# Mutating a minibinder against a forkhead-associated domain

The minibinder covered an exposed β-strand edge and the neighboring nonpolar surface of a forkhead-associated domain protein from *Aquihabitans daechungensis*. The last strand of the 82-residue binder, strand 5, paired with that edge through backbone hydrogen bonds. All structures and outcomes here came from computation rather than measurement.

Target sequence: MEVAVAAVIGRSPDCDVSLGDTYLSSRHARVALDEGELTLEDLGSTNGTYVNEQMITGRVHLERGDVVQVGGVLFEVVR

Starting binder, the first working design: MRRIVFEVEDERGETIRVEAEADEVSEEELREAVREALRAFDERHRPMGGRVKRAEVLELPGLLLVILFTENRTFIYIILLQ

Predicted complex (target, then binder):
Amino acid sequence: MEVAVAAVIGRSPDCDVSLGDTYLSSRHARVALDEGELTLEDLGSTNGTYVNEQMITGRVHLERGDVVQVGGVLFEVVR
Amino acid sequence: MRRIVFEVEDERGETIRVEAEADEVSEEELREAVREALRAFDERHRPMGGRVKRAEVLELPGLLLVILFTENRTFIYIILLQ
Repeated sequence: MEVAVAAVIGRSPDCDVSLGDTYLSSRHARVALDEGELTLEDLGSTNGTYVNEQMITGRVHLERGDVVQVGGVLFEVVR
Repeated sequence: MRRIVFEVEDERGETIRVEAEADEVSEEELREAVREALRAFDERHRPMGGRVKRAEVLELPGLLLVILFTENRTFIYIILLQ
């Protein structure tokens, strides 16, 4: 059984992706690859996490071409 | 995990310094991943971001994160590995 892979995005130096973006919470969001599925979860951020301009609650599936906003940072799933 | 520093030329002819943390992925694969991210950035986000100042790549099991630091904001491109 594969172990899930996850990366936490935020301003904290302890995050897997640590960025100085003003609008990021310390631990803002988590992207994960589990059994071939790419997912995104908001970790209680102040400014919210958005997929295709809609705020998410809980964990959502990402697909190629989805545009994600995590604070002031934009993500795109390329392939 | 090894640290690799290299440069790529974007589609506008600008040289971009890239710092990567890689394990299984070759330098050539890292270069192509950055070029893919730059193409996506040029297609959809360059007006919001402006000039790309530098990039970083983080290899995780099964995927790459390409991080573009631009004049106006940070962009991350997710590339699933096969």

## L58W and R73Q

With L58W and R73Q, the binder was predicted to fall far short of the starting design. Gln73 kept arginine's hydrogen bond to the backbone of target Gly72 but lost its contact with target Leu74. Trp58 gave up leucine's marginal contacts, and binder Phe69 separated from target Leu19. Either mutation could have been responsible.

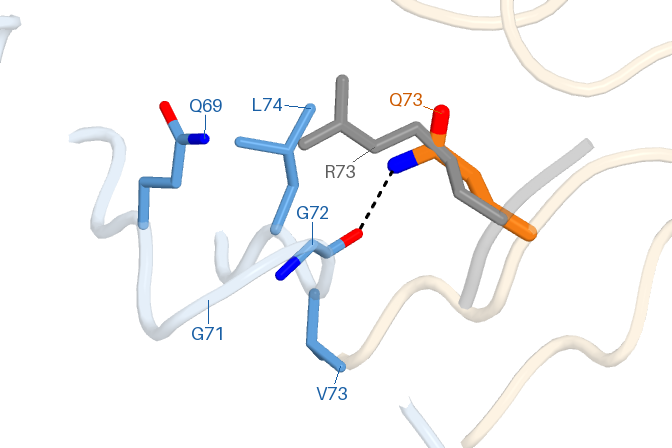
R73Q is shown near target Gly72 and Leu74, with the old side chain gray, the new one orange and target residues blue. Only one of the repeated predictions is pictured each time, with dashes for its possible hydrogen bonds; the discussion ignores those that don't recur across predictions.

## L65Y and I76V

The pair L65Y and I76V was a predicted improvement. Leu65 had only grazed the target, whereas the larger Tyr65 lay against target Val17 and Phe75. Val76 lost contact with target Val73 but preserved the strand pairing, and binder Leu58 and Ile67 gained nonpolar contacts. The larger and smaller side chains may have fitted the surface better together. Both entered the working design.

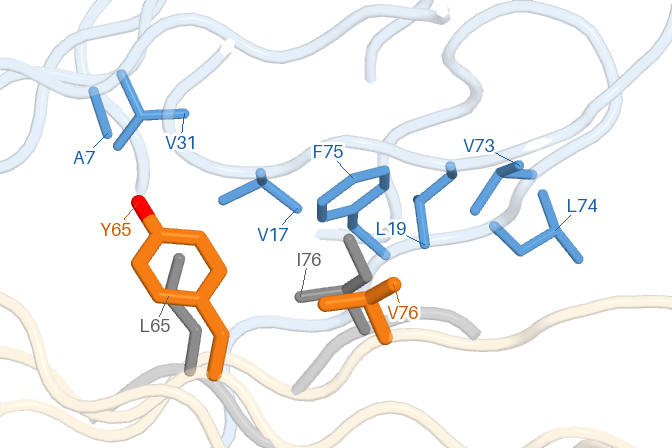
L65Y and I76V are shown with target Val17, Val73 and Phe75.

## E36N and V76T

Once E36N and V76T were introduced, the modelled interaction weakened sharply. Neutral Asn36 lost glutamate's salt bridge to target Arg79. Thr76 retained valine's contacts but placed a hydroxyl near target Phe75, where burying a polar group was probably costly.

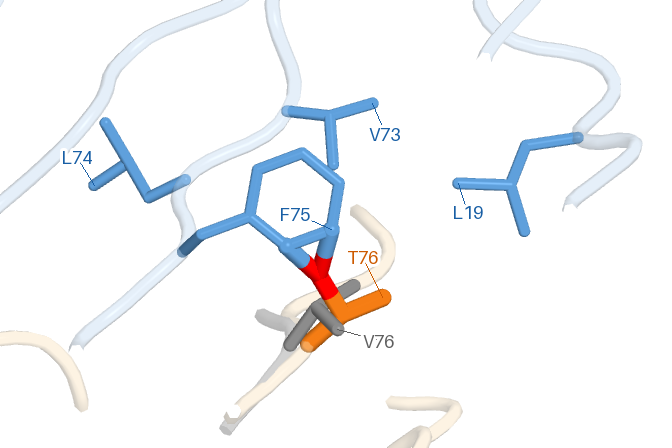
V76T is shown with target Leu19, Val73 and Phe75.

## R44K and T74F

The prediction for R44K and T74F was little change in binding. Lys44 preserved the salt bridge to target Glu76 and added a hydrogen bond to the backbone of target Gly65. Phe74 reached beyond threonine's contacts to target Leu19, Gly20 and Asp21. The added contacts brought no evident benefit, and neither mutation was kept.

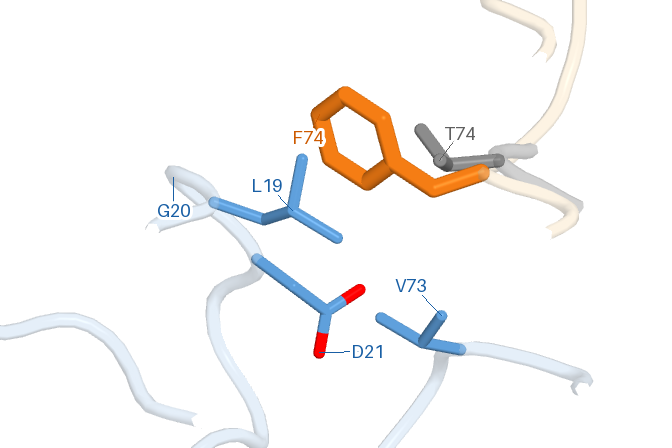
T74F is shown with target Leu19, Gly20, Asp21 and Val73.

## E36D and V76L

In the working design, E36D and V76L produced a large loss of predicted binding. The shorter Asp36 kept the salt bridge to target Arg79 but no longer nestled against it, and binder Leu80 lost a hydrogen bond to that arginine. Leu76 maintained valine's contacts, although its different branching may have suited the paired strands less well.

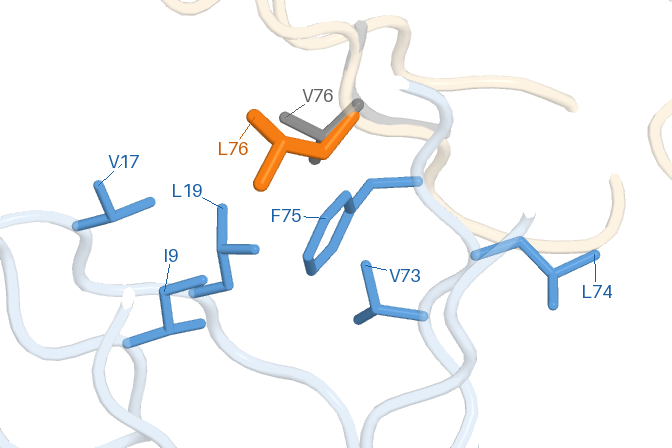
V76L is shown with target Val17, Leu19 and Phe75.

## A40T and L58A

The variant carrying A40T and L58A was predicted to underperform the working design. Thr40, like alanine, only brushed target Glu76 and Val78. Ala58 lost leucine's hydrophobic contact with target Val17, a plausible cost that new contacts along binder helix 1 apparently did not repay.

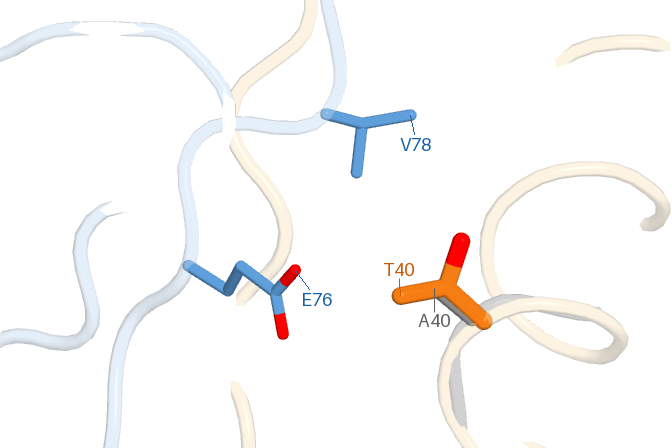
A40T is shown with target Glu76 and Val78.

## I67L and I78P

Together, I67L and I78P were a severe computed setback. Leu67 still touched target Leu19, but Pro78 lost isoleucine's backbone hydrogen bonds to target Glu76 and Val78. Pairing between binder Leu80 and target Arg79 also gave way. Proline lacks an amide hydrogen and fits β-strands poorly, making it the likelier cause.

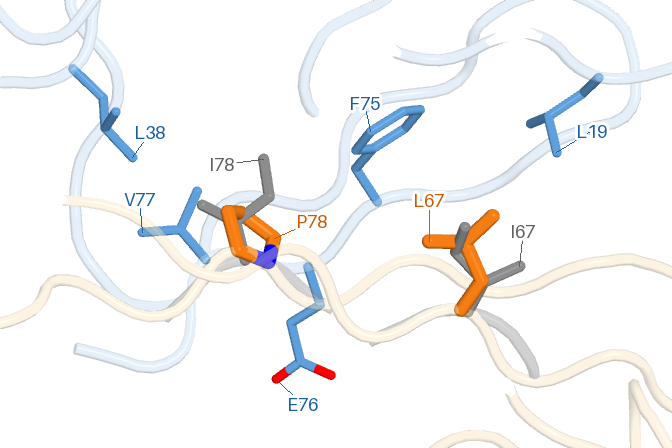
I67L and I78P are shown with target Leu19, Phe75 and Glu76.

## V76T and I79T

After V76T and I79T were made, the predicted interaction became much weaker. Thr76 again retained valine's contacts, while Thr79 stayed against target Arg79 but lost isoleucine's contact with target Val78. Both mutations preserved β-branching, which suggested that the strand needed nonpolar character as well as shape.

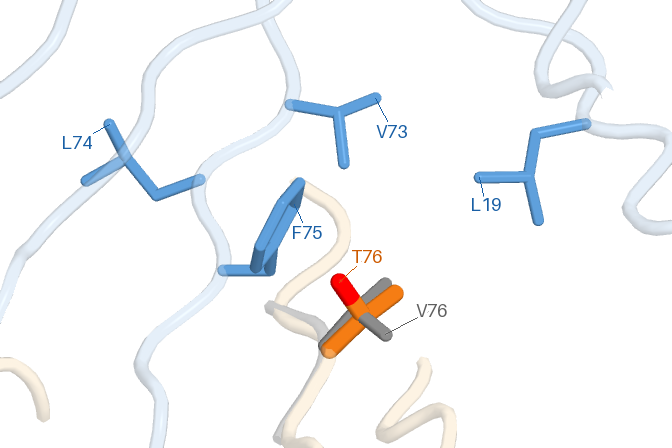
V76T is shown beside target Leu19, Leu74 and Phe75.

## R73L and L80I

R73L and L80I were expected to do little to binding. Leu73 lost arginine's hydrogen bond to target Gly72 and its contact with target Leu74, while Ile80 gained a contact with target Leu33. The effects may have cancelled, or both may have been small. The working design stayed unchanged.

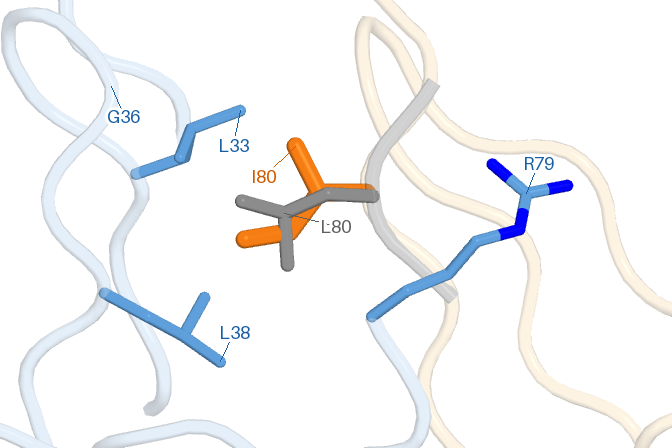
L80I is shown with target Leu33, Leu38 and Arg79.

## F75L and V76L

Introducing F75L and V76L caused a steep drop in modelled binding. The ring of binder Phe75 had rested on target Leu74, which leucine scarcely reached. Leu76 preserved the strand pairing, but binder Leu58 left target Val17. Both variants containing Leu76 had fared badly, though neither isolated its effect.

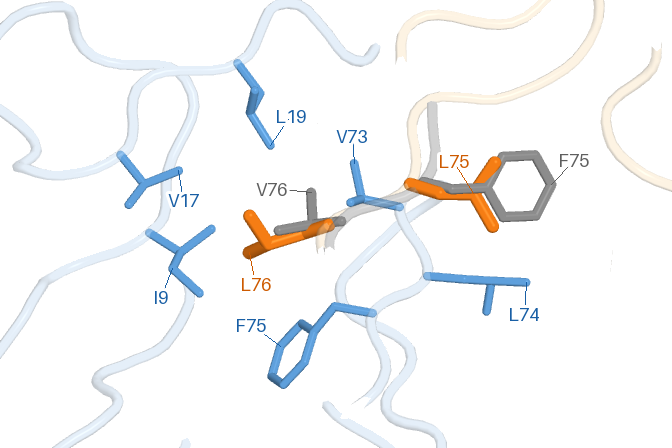
F75L and V76L are shown with target Val17, Leu74 and Phe75.

## H45Y and L63F

With H45Y and L63F, the binder performed far below the working design in the predictions. Tyr45 pressed against target Val67 and Leu74, which histidine had only skimmed. Phe63 exchanged a contact with target Leu38 for one with target Val5, and binder Leu58 lost its hold on target Val17. The larger rings may have shifted how the binder sat.

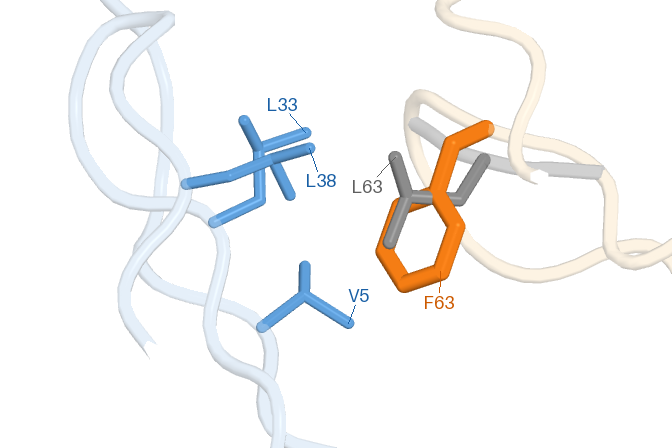
L63F is shown with target Val5, Leu33 and Leu38.

## Y77F and I79F

Y77F and I79F amounted to a neutral change in predicted binding. Phe77 still lay against target Glu76 and Val78, and Phe79 against target Val78 and Arg79. The tyrosine hydroxyl therefore seemed dispensable, and a larger nonpolar group seemed tolerable at binder position 79. The variant was not retained.

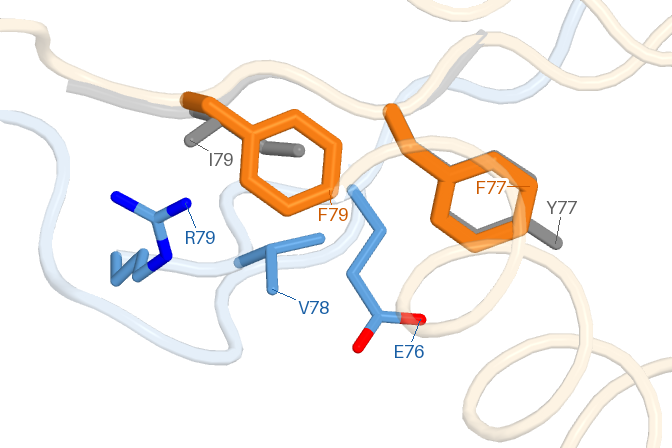
Y77F and I79F are shown with target Glu76, Val78 and Arg79.

## Y65R and I78Y

Once Y65R and I78Y were in place, the computed interaction weakened greatly. The binder could not be positioned reliably, so its new contacts were unknown. Tyr65 and Ile78 had both touched target Phe75, and adding charge or bulk around that hydrophobic residue may have disrupted the fit.

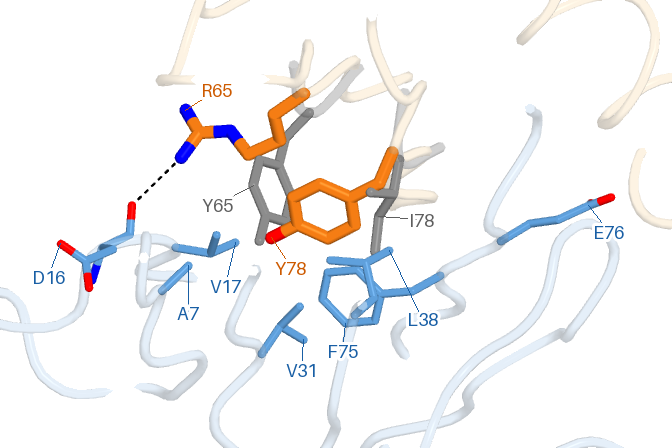
Y65R and I78Y are shown with target Val17, Leu38 and Phe75.

## T74I and L80V

T74I and L80V were predicted to enhance binding. Ile74 kept threonine's backbone pairing and its contact with target Val73, and also reached target Leu19. Val80 gained a contact with target Leu33 and stayed paired with target Arg79, despite losing another hydrogen bond to it. Nonpolar, β-branched residues probably suited both ends of the strand, and both mutations joined the working design.

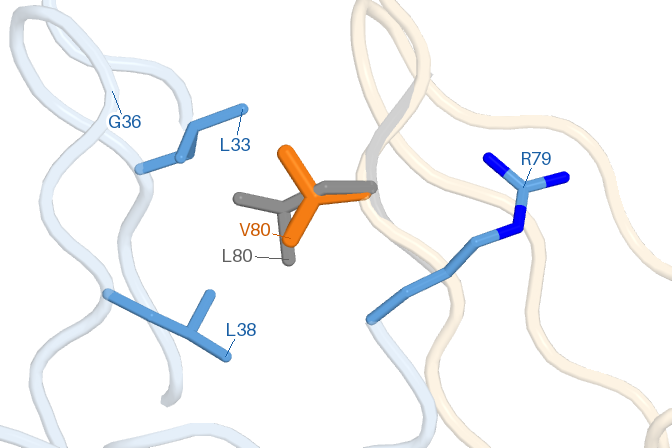
L80V is shown with target Leu33, Leu38 and Arg79.

## L58W and L60M

Added to this working design, L58W and L60M produced a loss of predicted binding. Trp58 forfeited leucine's contact with target Val17. Leu60 had lightly touched target Ala7, whereas Met60 lay against target Asp16, a charged partner for a nonpolar chain. Binder Tyr65 also parted from target Phe75, suggesting poorer hydrophobic packing overall.

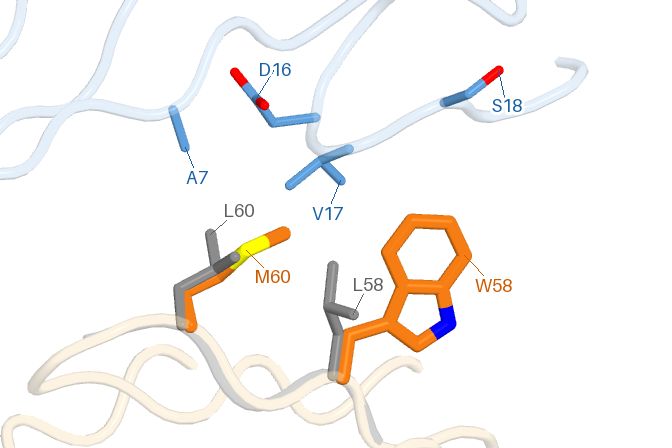
L58W and L60M are shown with target Ala7, Asp16 and Val17.

## L63V and Y77F

The variant with L63V and Y77F was predicted to outperform the working design, and both mutations were kept. Val63 gave up leucine's contacts with target Leu33 and Leu38, and Phe77 retained those of tyrosine, so local contacts did not explain the gain. A small repositioning may have helped, since binder His45 now touched target Val67 and hydrogen-bonded to target Glu76, while binder Leu60 settled against target Ala7.

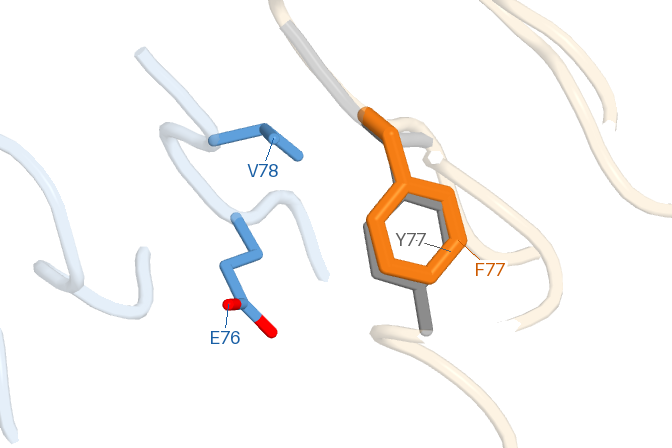
Y77F is shown with target Glu76 and Val78.

## The resulting design

This last variant was the best overall and was predicted to bind far better than the starting design. It carried L63V, L65Y, T74I, I76V, Y77F and L80V.

Final sequence: MRRIVFEVEDERGETIRVEAEADEVSEEELREAVREALRAFDERHRPMGGRVKRAEVLELPGVLYVILFTENRIFVFIIVLQ

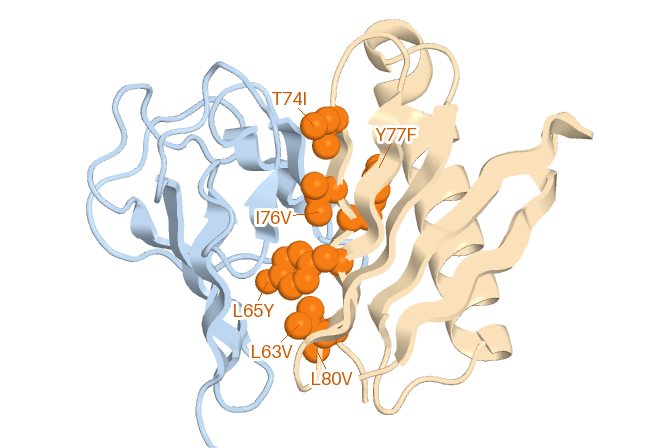
The final complex is shown with the target pale blue, the binder pale orange and side chains that differ from the start as orange spheres.

Because mutations came in pairs, preferences at single positions remained inferences. The predictions favored an unbroken binder strand from position 74 to 80, paired with the target from Leu74 to Arg79. On one face, nonpolar, β-branched Ile74, Val76, Ile78 and Val80 met the hydrophobic surface around target Leu19, Phe75 and Leu33. On the other, aromatic rings at binder positions 75 and 77 and a nonpolar residue at 79 covered target Leu74 and Val78.

Beside the strand, the favored designs placed Leu58 and Tyr65 against target Val17, Glu36 opposite target Arg79, and a positive residue at 44 opposite target Glu76. The predictions disfavored variants with proline or tyrosine at binder position 78, threonine at 76 or 79, leucine at 75 or 76, arginine at 65, or bulky rings at 58 or 63.